The target is a VCBS repeat-containing protein from an Ignavibacteria bacterium, possibly a single domain of it: MKTLLLLFVALLGGYAFAQDSTFAVEDFNIKIQDAKLLAGDLDNKTVFERQFQDPYAYTLDIDGDGASELLINDDTQTDGQDYYTLYVYNTVGSFYLIDSIYSGLKEPYSFFSDEINNVVLVTGSPDFDSLNVAGQDDVFSPLVCWSFVDSSLNIVNDQLYNVFLQENEANMDYMDSFFKGKGKNCESSRLLKAVIASAYANYIYADEYALADKLLEEYYLCGDLKQFKEQISKLL

The starting nanobody, numbered sequentially along the chain: QVQLVESGGGLVQAEGSLRLSCLVSGDIFSLGNMGWYRQAPGKQREFVARIVVSDTTHYADSVRGRFTISKDNSKKTLYLQMGSLQPEDTAVYYCRLNAFIDYWGQGTQVTVSS

Modelled complex:
């Protein structure tokens, strides 16, 4: 199981925190100290500040213009559960928040997509979070993919294909392993509602509707399958 | 099927150096963020270093200036170059890839003798 870390630190909800950092990006000097973001101009006059809970920052050229934006992933805890929000800041001329995207239980990540020839930012779908079993180590969410288009972050799920199939390979491997350990029946499949719903949604995003229906029928073995499909459809 | 396999750990004298490697099987190396974590006996696992898709790197304060994270996409391998090692660096070091789910390696032991 890839979540042994979470089991391992039951009292802490966590990971080693991202530490204080100081660096420059484009027109600004960035300092993160005690979870507070301070952006200073090149004379080190503070022009922006914001308190976070457990942030880490990185730079990424999300619009391909040769200048990096500042991205912050903030980990907020409620009742021992980690929740993530991705913040994207402009760094040329003036410092301001371009967007914030609540990711829920899914830690955001990024990759370069050959399909759209651009950077893709990936978040979870928080409306699916309630399908996860409380206290379960692994959390699942379908992907929401973002790209910088027309001076804003836009959802680009309808322009991508491969990432949804790659995630579903991992989702199906997880479910198959779970069933080998627990047996494959209604009771065990009910514990997998989040990963089943995530895989279903990812196939829908990939325009693989027949695969989505086949996956649901093969992995959700309870008599309320029709109601479960309706529930997933409302969350899409 | 994705596996992360660490290597390069061992016993080293204080002020010595080691290079850890993490080989990623499967086609996900170019996706997500990668990093190193460590766990000393009786302590919680702690962050050591991270590299994101833009090659931006982050380091824990305890290792900044001594450790360098890097990757080789063609070899699907993540590296941690560890220099100026101290007994406090003694731990099991784990490779992590955060993409669809968290992938973790089995860990490699680093022991720094005084």
């Amino acid at each position: 199981m890839k979540t042994l870390l979470l089991l391992f630190v039951a009292l802490l909800g966590g990971y080693a925190f991202a530490q204080d950092s100081t660096f420059a990006v484009e027109d600004f000097n960035i300092k993160i100290q005690d979870a507070k973001l301070l952006a200073g101009d090149l004379d080190n006059k503070t022009v922006f500040e914001r308190q976070f809970q457990d942030p880490y920052a990185y730079t990424l050229d999300i619009d391909g213009d040769g200048a990096s934006e500042l991205l912050i992933n903030d980990d907020t805890q409620t009742d021992g559960q980690d929740y993530y929000t991705l913040y994207v800041y402009n760094t040329v001329g003036s410092f301001y928040l371009i967007d914030s995207i609540y990711s829920g239980l899914k830690e955001p990540y990024s990759f370069f997509s050959d399909e759209i020839n651009n950077v893709v930012l990936v978040t979870g779908s928080p409306d699916f979070d309630s399908l996860n079993v409380a206290g379960q180590d692994d959390v699942f969410s379908p992907l929401v993919c973002w790209s910088f288009v027309d001076s804003s972050l836009n959802i680009v799920n309808d322009q991508l294909y491969n990432v949804f199939l790659q995630e579903n390979e991992a989702n199906m491997d997880y479910m198959d392993s779970f069933f080998k350990g627990k047996g494959k029946n209604c009771e065990s499949s009910r514990l997998l509602k989040a990963v089943i719903a995530s895989a279903y949604a990812n196939y829908i995003y990939a325009d693989e509707y027949a695969l989505a229906d086949k996956l649901l029928e093969e992995y959700y073995l309870c008599g309320d399958l029709k109601q479960f499909k309706e529930q997933i459809s409302k969350l899409l | 099927q994705v596996q992360l396999v660490e290597s390069g750990g061992g016993l080293v004298q204080a002020e010595g150096s080691l290079r850890l490697s993490c080989l990623v099987s499967g086609d996900i190396f170019s996706l997500g963020n990668m990093g190193w974590y460590r766990q000393a006996p009786g302590k919680q696992r702690e962050f050591v270093a991270r590299i994101v898709v833009s090659d931006t790197t982050h380091y824990a304060d305890s290792v900044r200036g001594r450790f360098t994270i890097s990757k080789d996409n063609s070899k699907k391998t993540l590296y941690l170059q560890m220099g100026s090692l101290q007994p406090e660096d003694t731990a099991v070091y784990y490779c992590r890839l955060n993409a669809f789910i968290d992938y973790w390696g089995q860990g490699t032991q680093v022991t720094v003798s005084s």

Every structure and outcome here was computed, and none was measured in an assay.

Scoring the replacement Asn98→Thr suggested much poorer binding to the target. In the binder's CDR3 loop, Asn98 had rested against the target's Glu107, but with threonine the model could not place the binder reliably. Threonine branches right next to the backbone, which may suit this spot less well than asparagine's unbranched stem and polar tip.

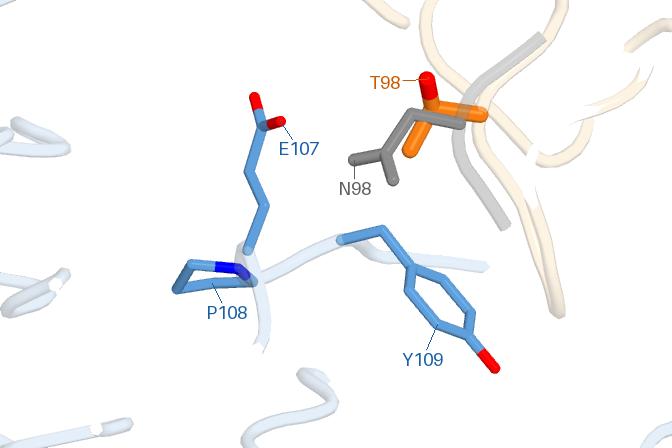
Asn98→Thr beside target Glu107, Pro108 and Tyr109, with the old side chain in gray, the new one in orange and target residues in blue. Each close-up shows one of several predicted models, with close polar atoms joined by dashes; the text follows the consensus of the predictions, so the two can differ.

With Tyr59→Arg in CDR2, the binder was predicted to bind about as strongly as before. The tyrosine had only grazed the target's Gln19, and the arginine found no consistent partner, although the binder shifted position. This residue seemed to contribute little, and the starting sequence remained the working design.

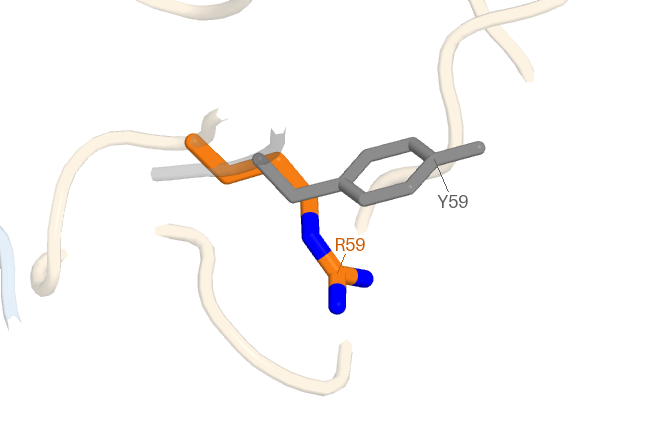
Tyr59→Arg on the binder, with no target residue near enough to be drawn.

For this binder, Ala99→Trp severely hindered predicted binding. The backbone of this CDR3 alanine had formed a hydrogen bond with the target's Lys106, and the variant had no trustworthy binding arrangement. With the loop running so close to the target, there was probably too little room for a bulky indole ring.

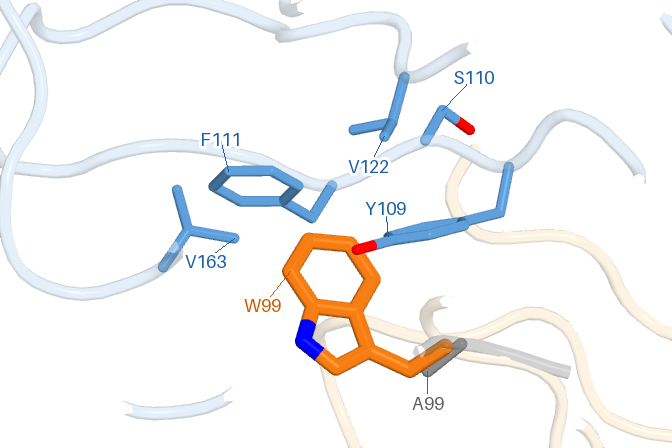
Ala99→Trp, overlaid on the earlier design's pose, with target Tyr109, Ser110, Phe111, Val122 and Val163.

With Val52→Thr included, the binder was expected to fall far short of the working design. Val52, in CDR2, had lain against the target's Tyr58, and the threonine variant could not be docked with any certainty. The two side chains have nearly the same shape, so the likely trouble was putting a hydroxyl where a methyl group had met an aromatic residue.

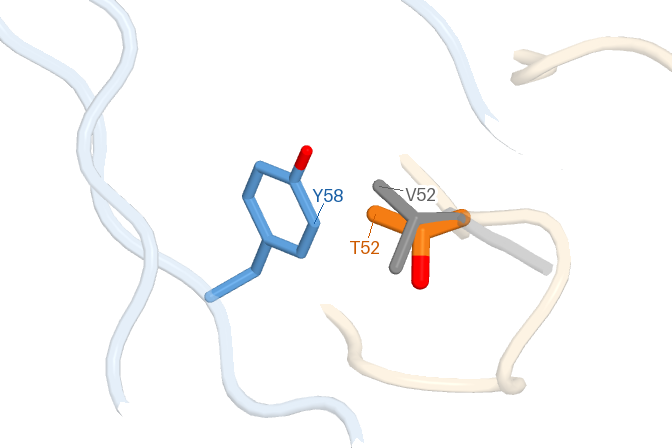
Val52→Thr, overlaid on the earlier design's pose, next to target Tyr58.

The predicted outcome of Phe100→Tyr was a loss of binding. This CDR3 phenylalanine had nestled against the target's helical residues Val163, Gln166 and Glu167, while its backbone hydrogen-bonded to Lys106. With tyrosine, the binder's placement became uncertain. The added hydroxyl may have crowded the helix or been buried without a partner.

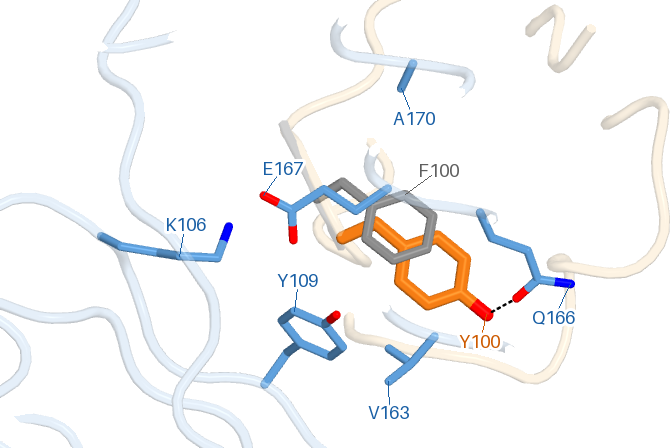
Phe100→Tyr among target Lys106, Tyr109, Val163, Gln166, Glu167 and Ala170.

Modelling Ala99→Pro pointed to much weaker binding. No dependable complex emerged to compare with the alanine and its backbone bond to the target's Lys106. Proline restricts the backbone and has no amide hydrogen to donate. Taken with the tryptophan variant, this suggested that position 99 needs a small residue that leaves the loop's shape alone.

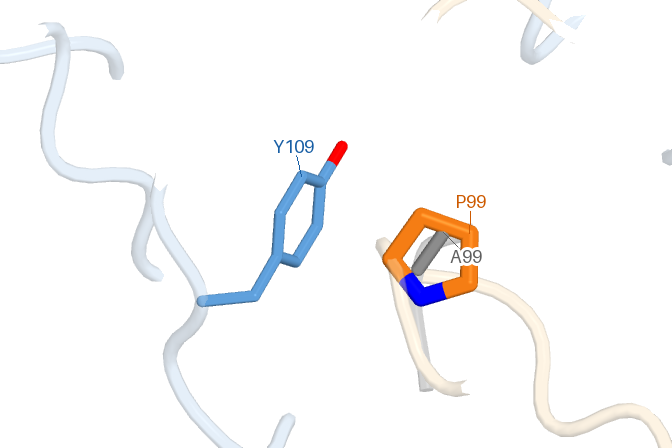
Ala99→Pro, overlaid on the earlier design's pose, beside target Tyr109.

Edited by Asn98→Ile, the binder was predicted to hold the target far less strongly. Where asparagine had given a complex with position 98 against the target's Glu107, isoleucine left the arrangement unresolved. Isoleucine and threonine differ in polarity but both branch at the beta carbon, so that shape, or the loss of the amide, could account for both results.

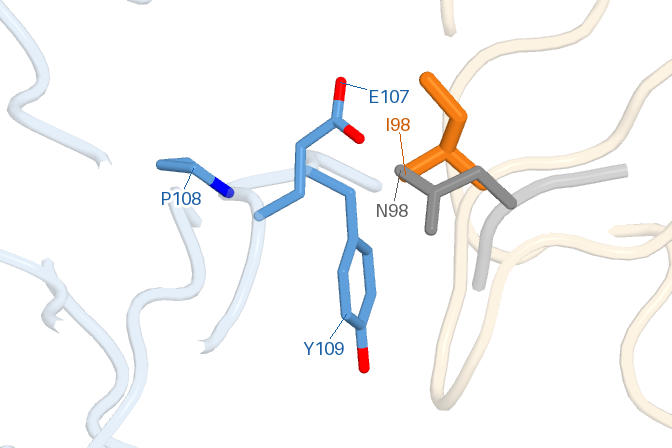
Asn98→Ile beside target Glu107, Pro108 and Tyr109.

In CDR2, Ser54→Thr greatly hindered modelled binding. The serine had hydrogen-bonded to the backbone of the target's Thr59, and the variant did not settle convincingly on the target. Threonine still carries a hydroxyl, so its extra methyl group may have clashed or turned that hydroxyl away from the target's strand.

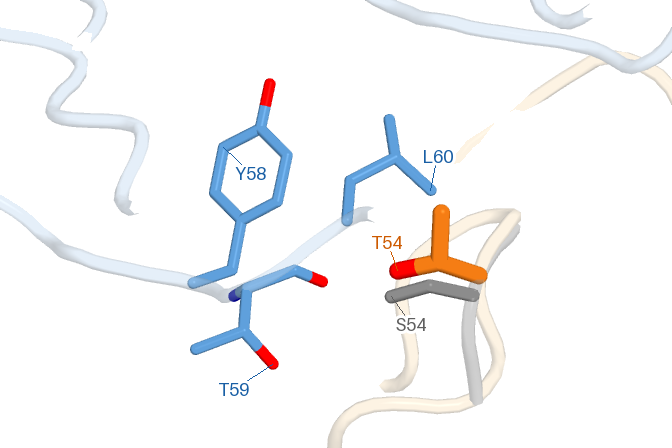
Ser54→Thr, overlaid on the earlier design's pose, with target Tyr58, Thr59 and Leu60.

Carrying His58→Asn, the binder was expected to outbind the working design by a wide margin. Both histidine and asparagine at this CDR2 position leaned on the target's Tyr56 and hydrogen-bonded to the backbone of Ala57, so the contacts alone did not explain the gain. Perhaps the smaller amide made the same bond with better geometry. This variant became the working design.

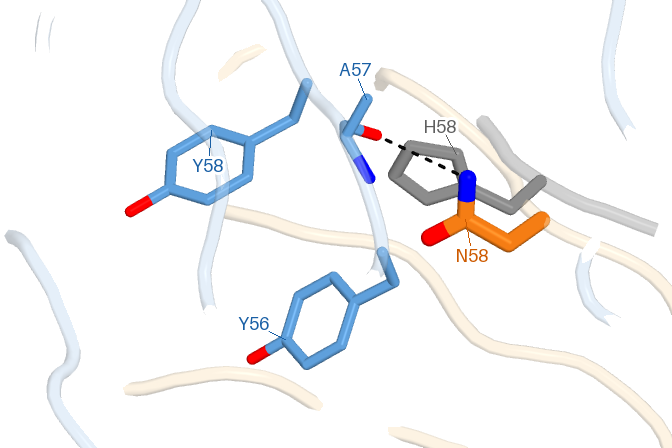
His58→Asn alongside target Tyr56, Ala57 and Tyr58.

The computed outcome of Arg50→Phe was a loss of binding. In the working design, this CDR2 arginine hydrogen-bonded to the target's Gln19 and lay against Tyr56. Phenylalanine touched the target's Tyr56 and Tyr58 but could not make that bond, and the binder shifted.

The binder's Leu31 now reached the target's Gln166, and its Asn33 met Tyr109 and bonded to the backbone of Ser110. However, Asn33 lost its hydrogen bond to the target's Tyr56, and the binder's Ser54 lost both its bond to the Thr59 backbone and its contact with Leu60. The extra aromatic packing apparently did not make up for the disturbed polar contacts.

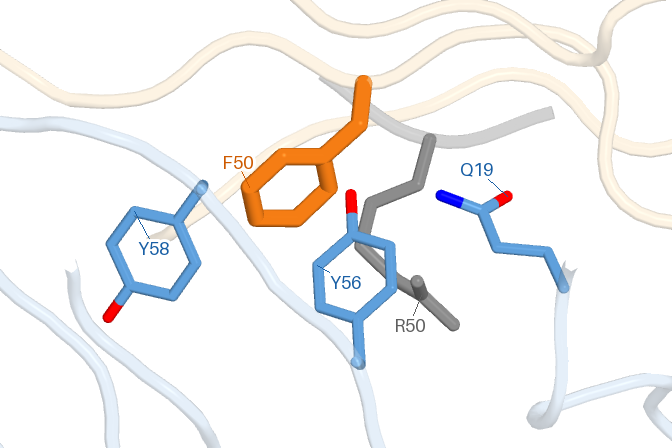
Arg50→Phe with target Gln19, Tyr56 and Tyr58.

Scoring Leu31→Met suggested better binding to the target. At this CDR1 position, methionine sat against the target's Phe111 just as leucine had, and the binder's Gln1 picked up a contact with the target's Asp173. Methionine is flexible and its sulfur pairs well with aromatic rings, so it may have fitted Phe111 more comfortably. The replacement joined Asn58 in the working design.

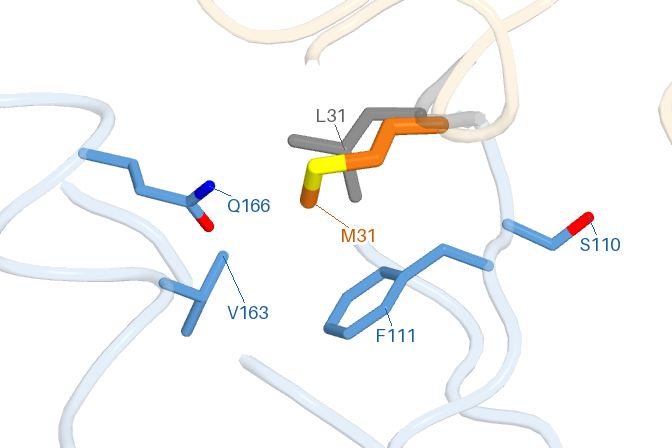
Leu31→Met near target Ser110, Phe111, Val163 and Gln166.

When Arg50→Asp was made, the binder was predicted to bind much less strongly. Aspartate kept the arginine's contact with the target's Tyr56 and added a hydrogen bond to it, but the binder moved. Its Asn33 lost hydrogen bonds to the target's Tyr56 and Pro108 backbone, and its Ser54 lost the bond to the Thr59 backbone. The binder's Met31 and Val53 gained contacts with the target's Val163 and Phe111, respectively, while its Asp27 came close to the target's similarly charged Glu169.

Both replacements at position 50 had shifted the binder and broken bonds made by Asn33 and Ser54, suggesting that arginine helped keep those residues aligned. An added negative charge may also have been unwelcome on this acidic target.

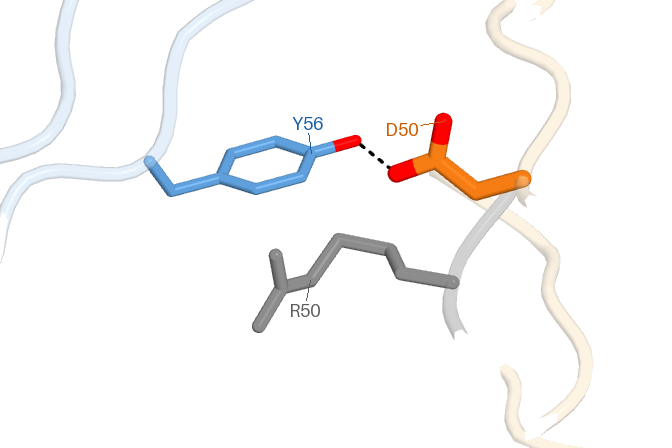
Arg50→Asp next to target Tyr56.

Tyr59→Thr was essentially neutral for predicted binding. The tyrosine's glancing contact with the target's Gln19 gave way to no lasting contact, while the backbone of the binder's Gln1 gained a hydrogen bond to the target's Asp173. As with arginine, the side chain here seemed to matter little, and the working design kept its tyrosine.

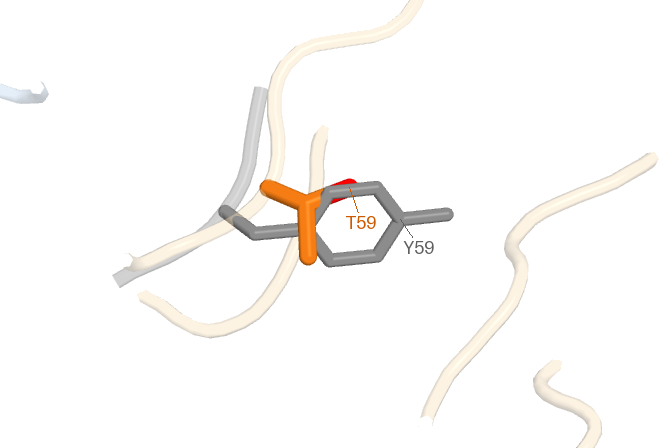
Tyr59→Thr on the binder, with no target residue within drawing range.

With Thr56→Leu in place, the binder was expected to underperform the working design badly. This CDR2 threonine had touched the target's Tyr58 and hydrogen-bonded to the backbone of Thr59. Leucine touched both residues but had no hydroxyl to make the bond, which was probably the main cost. Elsewhere, the binder's Asn33 lost its bond to the target's Pro108 backbone, its Gln1 left Asp173, and its Asp102 approached the target's Glu107, bringing negative charges together.

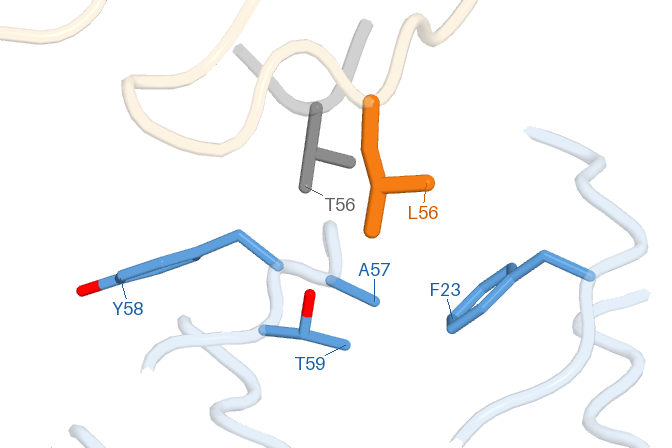
Thr56→Leu with target Phe23, Ala57, Tyr58 and Thr59.

The modelled outcome of Val53→Tyr was a gain in binding. In the working design, this CDR2 valine touched the target's Ser110, whereas tyrosine spread across Leu60, Ser110 and Phe111. The larger ring seemed to cover a mostly hydrophobic patch that valine had only partly reached. The gain came even though the binder's Ala99 lost its backbone bond to the target's Lys106, so that bond appeared dispensable. Tyr53 was carried forward with Met31 and Asn58.

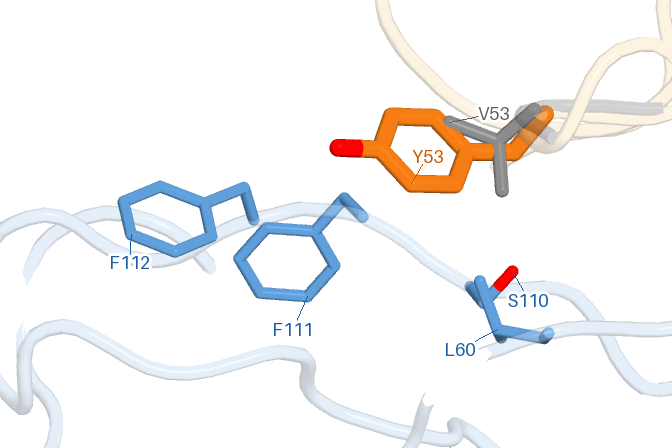
Val53→Tyr beside target Leu60, Ser110, Phe111 and Phe112.

Evaluating Tyr103→His gave a prediction of poorer binding. The tyrosine, at the end of CDR3, had only brushed the target's Ala170. Histidine made no stable contact, and the binder shifted. So faint a contact hardly explained the loss, though the tyrosine may have helped support the loop's shape.

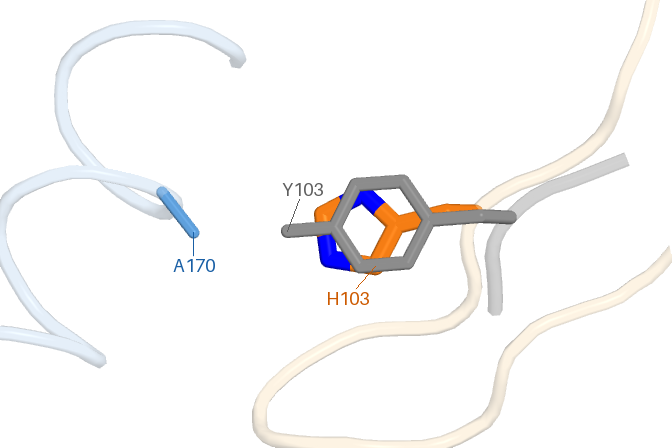
Tyr103→His near target Ala170.

Edited by Val52→Ile, the binder was predicted to bind less strongly. Isoleucine kept valine's contact with the target's Tyr58 and also reached Tyr56, but the binder's neighboring Tyr53 lost touch with the target's Ser110. The extra carbon may have nudged the loop out of place. Together with the threonine variant, this suggested that position 52 is sensitive to both size and polarity.

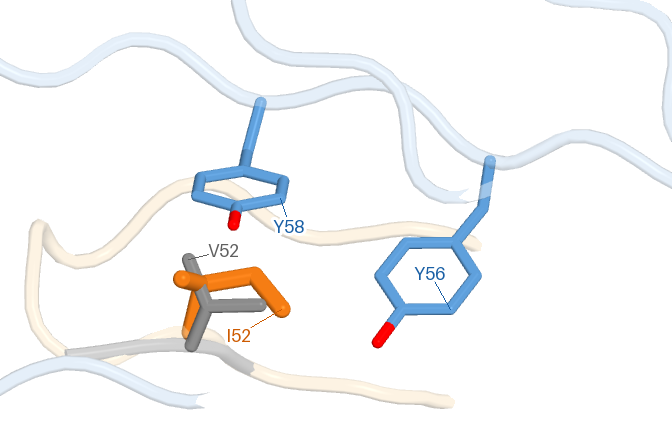
Val52→Ile with target Tyr56 and Tyr58.

The best design overall carried Leu31→Met/Val53→Tyr/His58→Asn. It was predicted to bind far better than the starting nanobody, with a confidently modelled interface.

Its sequence: QVQLVESGGGLVQAEGSLRLSCLVSGDIFSMGNMGWYRQAPGKQREFVARIVYSDTTNYADSVRGRFTISKDNSKKTLYLQMGSLQPEDTAVYYCRLNAFIDYWGQGTQVTVSS

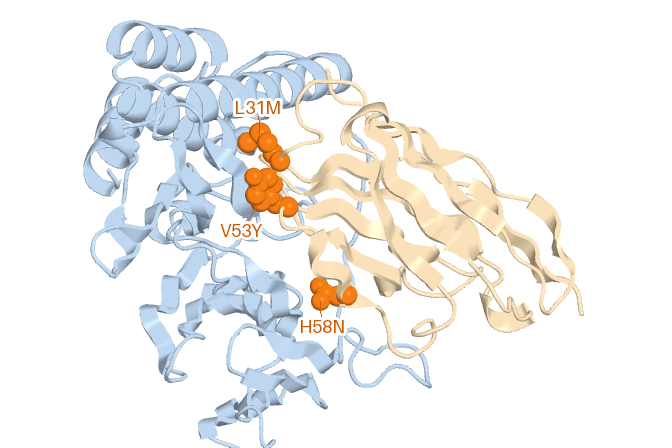
The whole final complex, with the target in pale blue, the binder in pale orange and the side chains that differ from the start as orange spheres.

Along the target's strand from Tyr56 to Leu60, the predictions favor a closely fitted CDR2 with compact polar side chains that bond to the backbone. The binder's Asn58 serves the target's Ala57, and its Ser54 and Thr56 serve Thr59. They also favor a small, nonpolar valine at binder position 52 against the target's Tyr58, and arginine at 50 reaching Tyr56 and Gln19.

Around the target's Phe111, the predictions favor a flexible methionine at binder position 31 and an aromatic tyrosine at 53. Nearby, the binder's Gly32 bonds backbone to backbone with the target's Ser110, and its Asn33 bonds to Tyr56 and Pro108, though neither binder residue was varied. In CDR3, the preferred residues are asparagine at 98 against the target's Glu107, alanine at 99 against Tyr109, phenylalanine at 100 against the helix bearing Gln166, Glu167 and Ala170, and tyrosine at 103. The binder's Arg96, also left unchanged, forms a salt bridge with Glu107.

The predictions argue against beta-branched residues at binder positions 54 and 98, bulk or proline at 99, an added hydroxyl at 52 or 100, and extra length at 52. They also disfavor trading the hydroxyl at 56 for a hydrocarbon, or Arg50 for an aromatic or acidic residue. Binder position 59 appears tolerant, but in the loops around it and across the interface, even a single added methyl group could be costly.